# Residue-level lessons from a minibinder against ribosomal protein bS6

The target is small ribosomal subunit protein bS6: MTQQPYYETMYILRPDIPEEEVESHVTKYRDILTEAGAEVLDNQMRGKRRLAYPIAKHKEGIYVQLSHNGDGQQVGVIEKAMRLSEDVIRYLTVKQEGPLPAPRVAPGTEAPAEPEAAAPA

The starting minibinder is: GSEEFEELAKKVLWYVLFRDEDNPKSIIKKIREILKEAGVKDKELIEKVVKKVMKIIKEDGEQ

Co-folded model of the target and the binder:
């Protein structure tokens, strides 16, 4: 019952992008997923963070978490869109096993709501 | 199979990038710690994953 797999995409934007442009990317990739027939389970800006290693000479990046469900075809569509963006410096999609994430309400993104999703189950 | 290897390497990279830490660690130590937590004991598989993930990290830094 709670063992439905889903996809989790993490993408990282270059750190000097304005906040309004971050929101533009968040909306764009959500809309691409829904137009591809996917269900968006979580769409959350995680904020500017230090990278574990430099990417394209950046030591920081803006992290966005995008959890989605579908037949898998939506993964290629969204990753292609991210690959074409000059602002996305890294993206990864993993298939997660386990319970679906709790629904998120994102009125100004509160930092304390995120850490539980980082642990492997 | 090779499909399981690729998935494992991608998940390791995902945790390297996504997992917050209070103190910086060697990337290789992070990779090995993640594999240990995942229960991977096969030394040959561990070294293959370390090598693959480090190659990706190196390519990311070569811009």
């Amino acid at each position: 019952m709670t063992q439905q797999p889903y996809y989790e995409t993490m993408y990282i934007l270059r750190p000097d992008i304005p906040e309004e442009e971050v929101e533009s990317h968040v909306t764009k990739y959500r809309d691409i997923l829904t137009e591809a027939g996917a269900e968006v389970l979580d769409n959350q800006m995680r904020g500017k963070r230090r990278l574990a290693y430099p990417i394209a000479k950046h030591k920081e990046g803006i992290y966005v978490q995008l959890s989605h469900n579908g037949d898998g075809q939506q993964v290629g569509v969204i990753e292609k869109a991210m690959r074409l963006s000059e602002d996305v410096i890294r993206y990864l999609t993993v298939k997660q096993e386990g319970p679906l994430p709790a629904p998120r309400v994102a009125p100004g993104t509160e930092a304390p709501a995120e850490p539980e999703a980082a642990a492997p189950a | 199979g090779s499909e399981e290897f690729e998935e494992l390497a991608k998940k390791v990279l995902w945790y390297v990038l996504f997992r917050d830490e209070d103190n910086p660690k060697s990337i290789i130590k992070k990779i090995r710690e993640i594999l240990k937590e995942a229960g991977v004991k096969d030394k040959e598989l561990i070294e293959k994953v370390v090598k693959k993930v480090m190659k990706i990290i190196k390519e990311d830094g070569e811009q």

All structures and binding effects here are computed predictions, not experimental measurements.

## Round 1: D60→V

With D60→V in helix 3, the design is predicted to bind far worse, so the starting sequence remains the baseline. The aspartate lies against target Y53 and I55, hydrogen-bonds to Y53, pairs backbones with A56 and forms a salt bridge with R90. Valine can make neither polar side-chain interaction, which probably explains why the variant cannot be placed reliably.

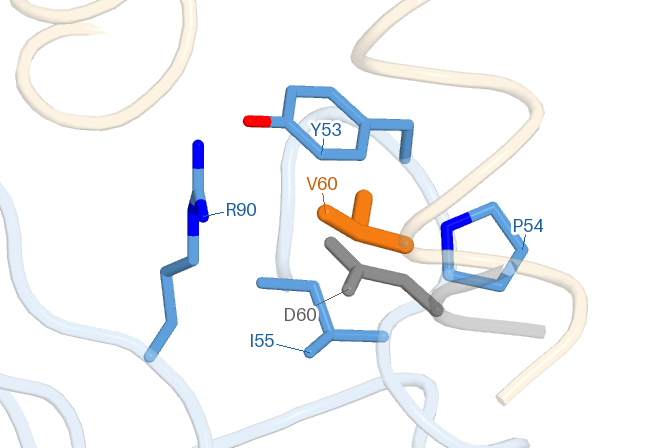
D60→V beside target Y53, I55 and R90, with the old side chain gray, the new one orange and target residues blue. In every panel, a dashed line is a polar contact in that particular model; some don't hold up in repeat predictions, and the text doesn't count them.

## Round 2: Y15→K + D20→E

Y15→K + D20→E leaves predicted binding about the same, and neither replacement is kept. In helix 1, Y15 only grazes target A118 and A119, and lysine finds no lasting partner. In the following loop, glutamate preserves the salt bridge to target R49, so little changes chemically at the interface.

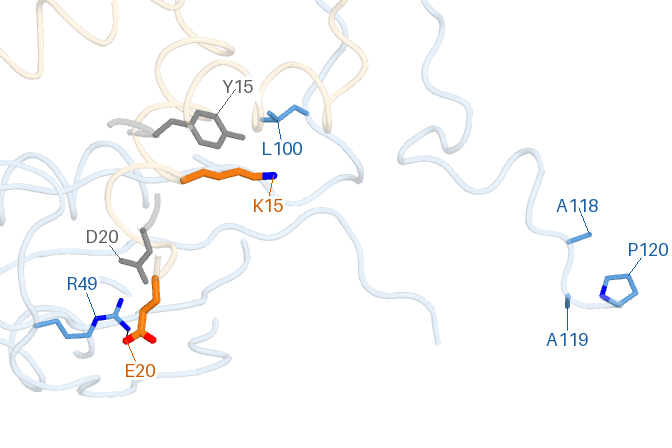
Y15→K + D20→E with target R49, A118 and A119.

## Round 3: I27→M + D60→T

I27→M + D60→T is expected to give a weaker binder and is dropped. Methionine in helix 2 loosens the contact with target A52. Threonine still rests on target Y53 and I55 but loses the aspartate's hydrogen bonds and salt bridge, while binder L17 and Q63 come away from target R90 and A56. Round 1 makes position 60 the likelier cause.

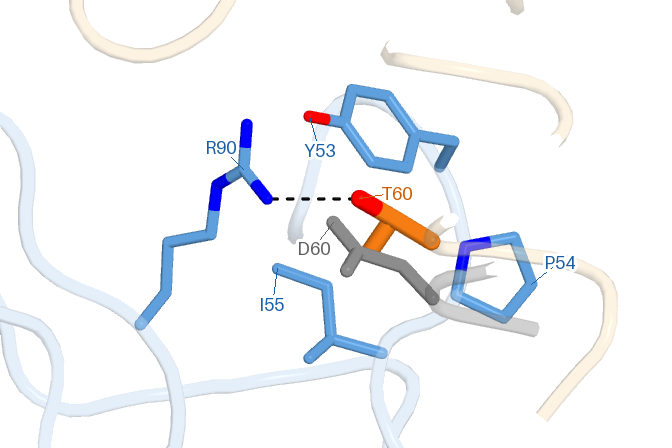
D60→T with target Y53, I55 and R90.

## Round 4: R19→M + A38→M

The R19→M + A38→M variant is predicted to bind better and becomes the baseline. Neither methionine makes much contact: loop residue 19 goes from brushing target R49 to brushing R50 and A52, and residue 38 in helix 2 stays off the interface.

The binder shifts, however. Its E7 gains a hydrogen bond to the target K95 backbone, W14 reaches target Q65 and L17 reaches target M10, while K10 loses its bond to the target T93 backbone. The benefit may come from this reseating, though I cannot assign it to either replacement.

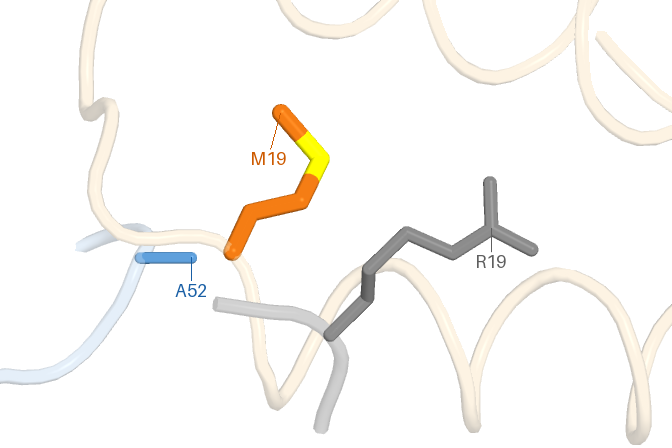
R19→M near target A52, with the old binder laid onto the new pose.

## Round 5: K10→L + L13→M + M19→A

K10→L + L13→M + M19→A is predicted to bind worse, and the baseline stands. In helix 1, L10 adds contact with target V94, but M13 only skims target Y53 and L92, where leucine sits firmly. A19 has no stable partner. The pose moves, giving binder F18 new contacts but costing others at E7, K11 and W14. Looser packing at position 13 is one plausible cause.

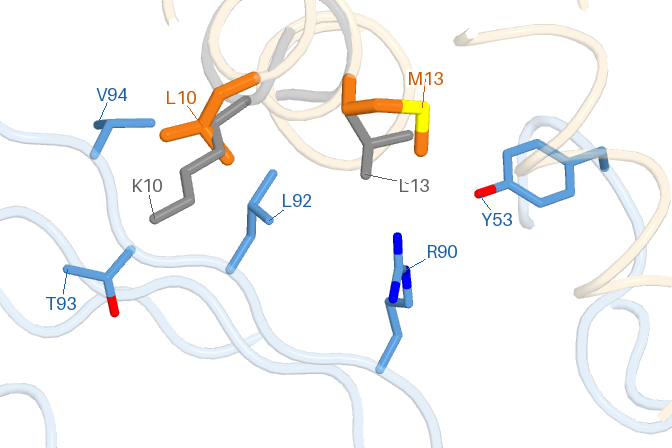
K10→L + L13→M with target Y53, L92 and V94.

## Round 6: K10→D + L17→F + E21→G

A far weaker binder is expected from K10→D + L17→F + E21→G, which is discarded. D10 still meets target L92, F17 in helix 1 keeps leucine's contacts and adds L92, and loop residue 21 stays peripheral. Binder E7 loses its hydrogen bond, and F18 leaves target Y63. These changes hardly explain so large a drop, though the new ring may crowd its neighbour.

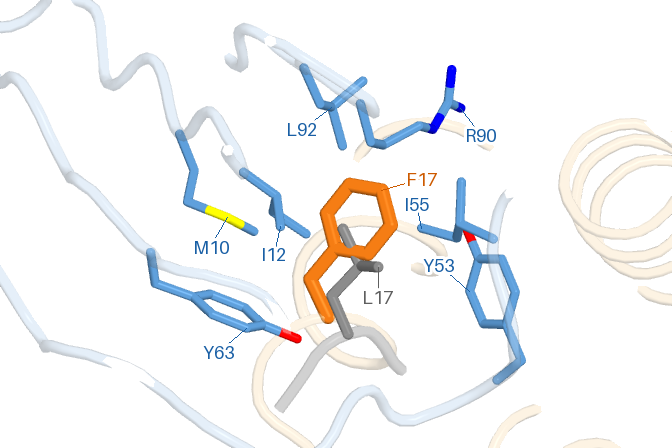
L17→F among target M10, Y53, Y63, R90 and L92.

## Round 7: L13→F + D60→P

With L13→F + D60→P, the design is predicted to bind far worse and is set aside. No dependable arrangement of the complex emerges. Proline removes the carboxylate that engages target Y53 and R90 and may distort helix 3, while phenylalanine may be too bulky for leucine's place on target Y53 and L92.

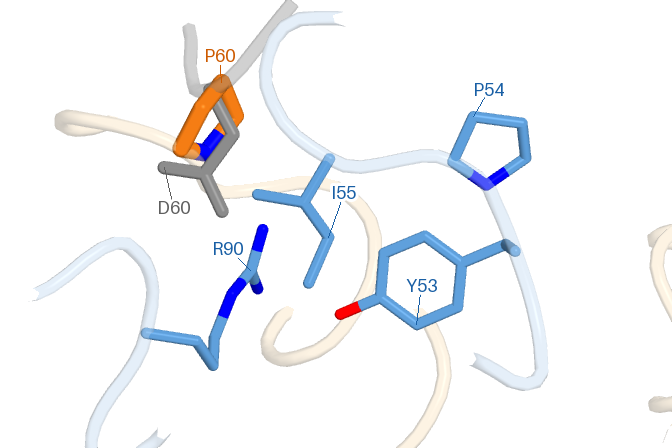
D60→P with target Y53, I55 and R90.

## Round 8: E7→N + F18→M

E7→N + F18→M, both in helix 1, is expected to make a stronger binder and is carried forward. Asparagine keeps the hydrogen bond to the target K95 backbone and also nestles against that residue. Methionine covers the same target M10, R46 and Y63 as phenylalanine, although a backbone hydrogen bond to target R49 is absent in this model. Either the added contact or a more adaptable side chain at 18 could account for the gain.

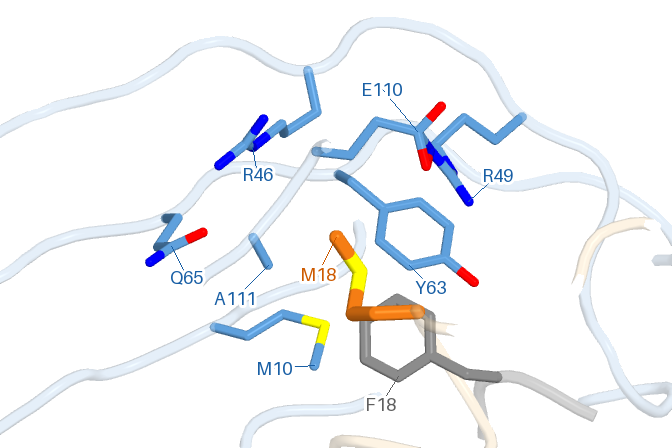
F18→M with target M10, R46, R49 and Y63.

## Round 9: Y15→K

Alone, Y15→K is predicted to bind better and joins the baseline. Tyrosine only brushes target E114, and lysine holds no persistent contact, but binder loop residue D22 now meets target R50 and forms a salt bridge. The effect therefore seems indirect. The same replacement shows no benefit in round 2, where it accompanies D20→E on an earlier baseline.

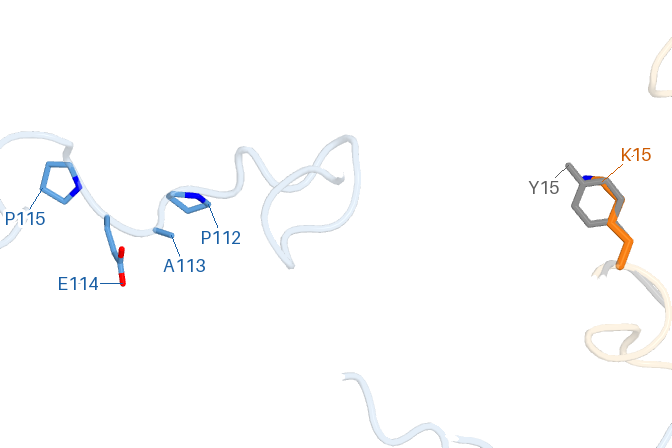
Y15→K near target P112, A113, E114 and P115.

## Round 10: D20→E

D20→E makes no appreciable difference to predicted binding, so aspartate stays. The salt bridge to target R49 dwindles to a glancing contact, suggesting that this loop ion pair contributes little here.

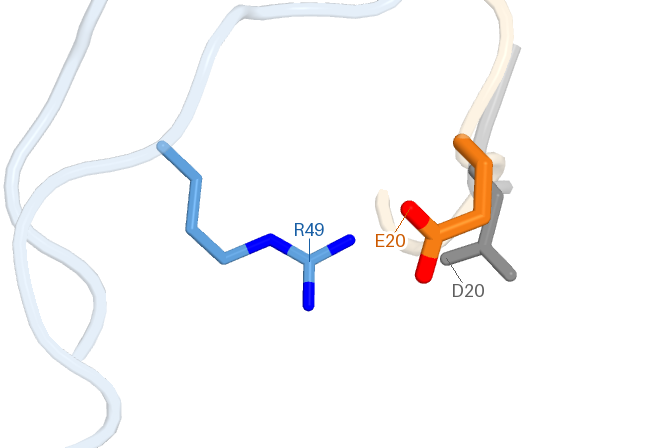
D20→E beside target R49.

## Round 11: E37→R

The E37→R variant is expected to bind about as well as the baseline and is not adopted. Neither side chain at this helix 2 position engages the target, which probably makes the charge reversal tolerable. Binder D22 loses its packing against target R50 at no evident cost.

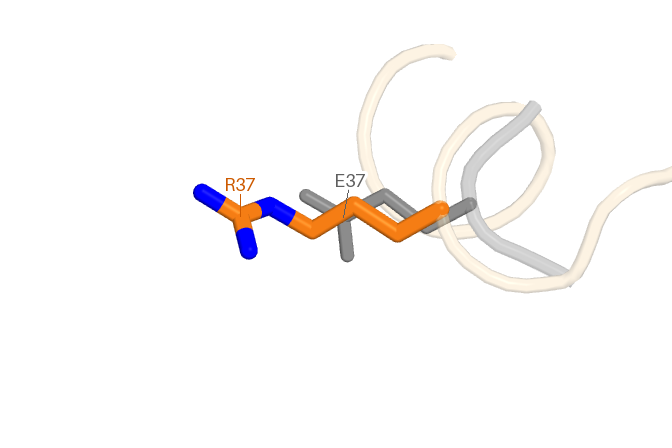
E37→R, with no target residue close enough to draw.

## Round 12: V16→I + E21→P + G61→M

V16→I + E21→P + G61→M is predicted to bind better, and all three are kept. Isoleucine in helix 1 maintains contact with target Y53 using a larger side chain. Proline trades a faint touch on target A52 for packing against R50 and may stiffen the loop. In helix 3, methionine covers target Y53 and P54, where glycine scarcely reaches P54. Added nonpolar contact plausibly outweighs the packing lost by binder L17 on target I12 and D22 on target R50, but the contributions cannot be separated.

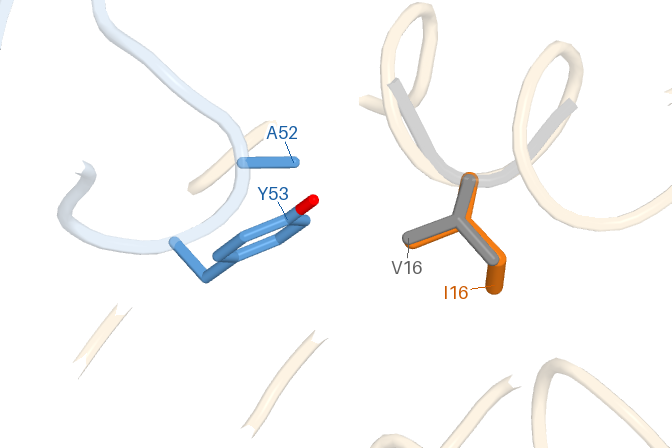
V16→I with target A52 and Y53.

## Round 13: K10→R + I57→V

Predicted binding is essentially unchanged by K10→R + I57→V, and the baseline holds. Arginine stays on target L92 and adds a hydrogen bond to the T93 backbone. Valine in helix 3 retains contact with target Y53, which binder I27 now also reaches. Both replacements conserve side-chain character, and the extra contacts bring no clear advantage.

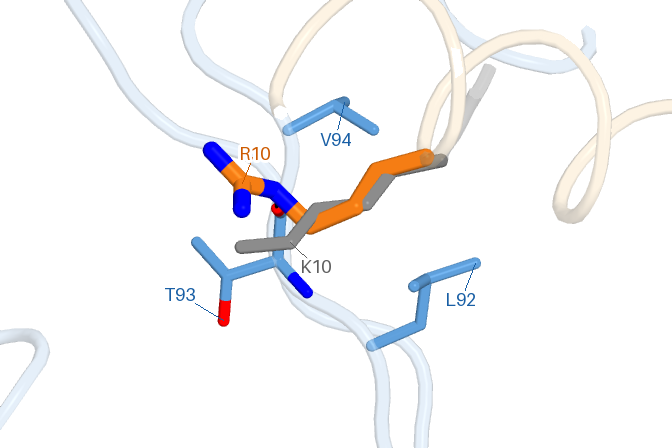
K10→R with target L92, T93 and V94.

## Round 14: I56→P + Q63→F

I56→P + Q63→F is expected to be a weaker binder and is rejected. Terminal residue 63 lies on target A56 either way, and residue 56 remains at the fringe of target R90. Target Y53 gains binder I27 but loses L13. I suspect proline disturbs helix 3, which carries D60, although the pair does not isolate it.

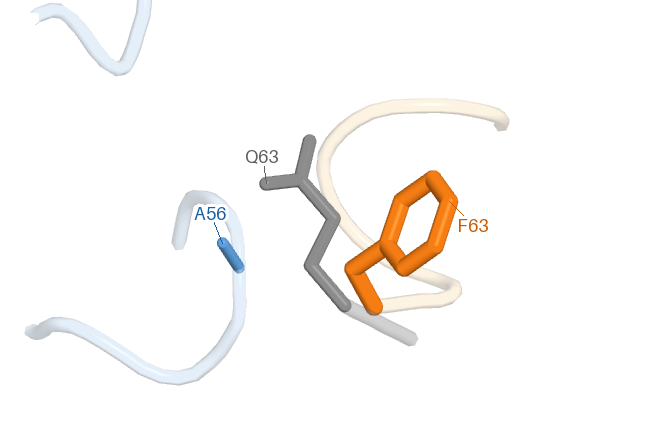
Q63→F beside target A56.

## Round 15: W14→M + D22→A

With W14→M + D22→A, predicted binding stays about level, and neither is retained. In helix 1, methionine keeps tryptophan's nonpolar partners, target M10, L92 and V94, but gives up E8, T9 and Q65. Alanine exchanges the salt bridge to target R50 for a backbone hydrogen bond with A52, and target Y53 again swaps binder L13 for I27. The nonpolar contacts may be what matters at 14, or gains and losses may cancel.

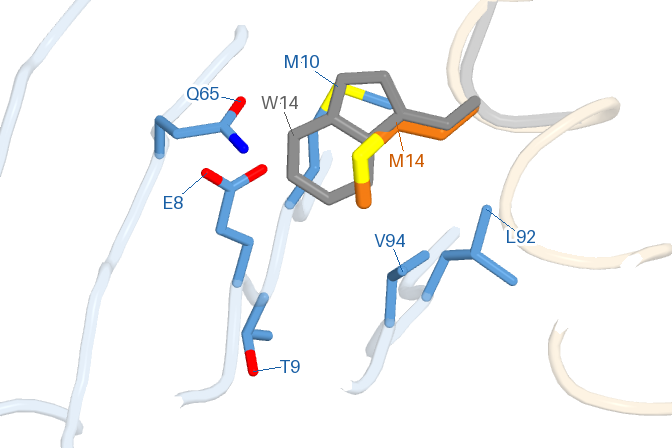
W14→M with target E8, T9, M10, Q65, L92 and V94.

## Round 16: K11→I + L13→R + I16→K

K11→I + L13→R + I16→K is predicted to bind far worse and is abandoned. The variant has no trustworthy bound position. In the baseline, these helix 1 residues cover target V94, L92 and Y53. Placing positive charges at 13 and 16 against a largely nonpolar patch near target R90 is a likely problem, though position 11 may contribute.

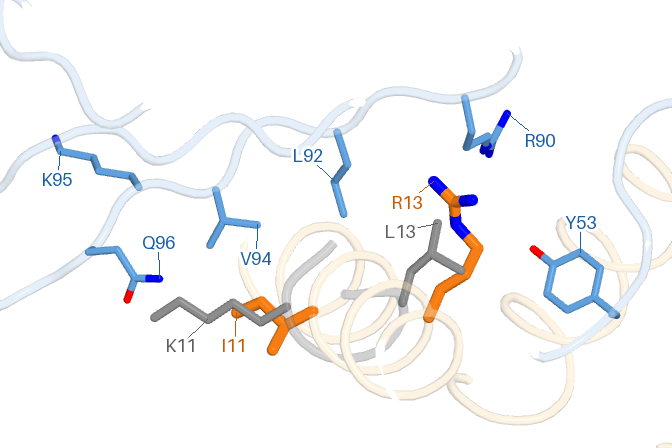
K11→I + L13→R with target Y53, R90, L92 and V94.

## The resulting design

The best design comes from round 12 and is predicted to bind far better than the start. It carries E7→N + Y15→K + V16→I + F18→M + R19→M + E21→P + A38→M + G61→M.

Its sequence is: GSEEFENLAKKVLWKILMMDPDNPKSIIKKIREILKEMGVKDKELIEKVVKKVMKIIKEDMEQ

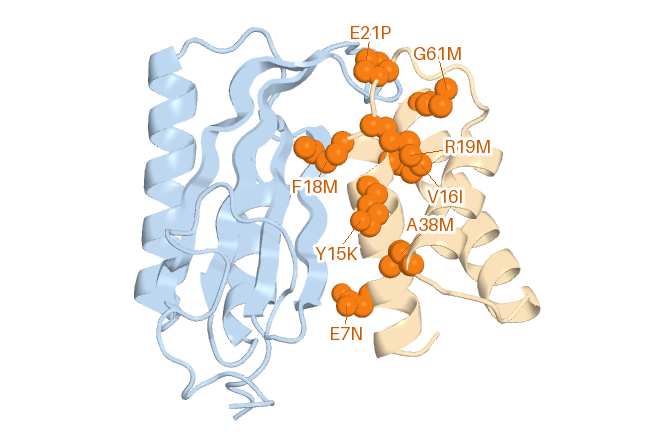
The final complex, with the target pale blue, the binder pale orange and side chains that differ from the start as orange spheres.

## What bS6 wants from a binder

The predictions favor a nonpolar face on helix 1, with binder L13, W14, I16, L17 and M18 covering target M10, Y53, Y63, L92 and V94. At its edge, binder N7 supplies a hydrogen bond to the target K95 backbone. In helix 3, they favor aspartate at 60 to engage target Y53 and R90, flanked by nonpolar I57 and M61. In the loop, binder P21 and D22 meet target R50, although individual loop salt bridges appear negotiable.

The clearest thing to avoid is losing D60. Proline in helix 3, positive charge at 13 and 16, and aromatic bulk at 13 or 17 also look unfavorable, though that evidence comes only from combined replacements.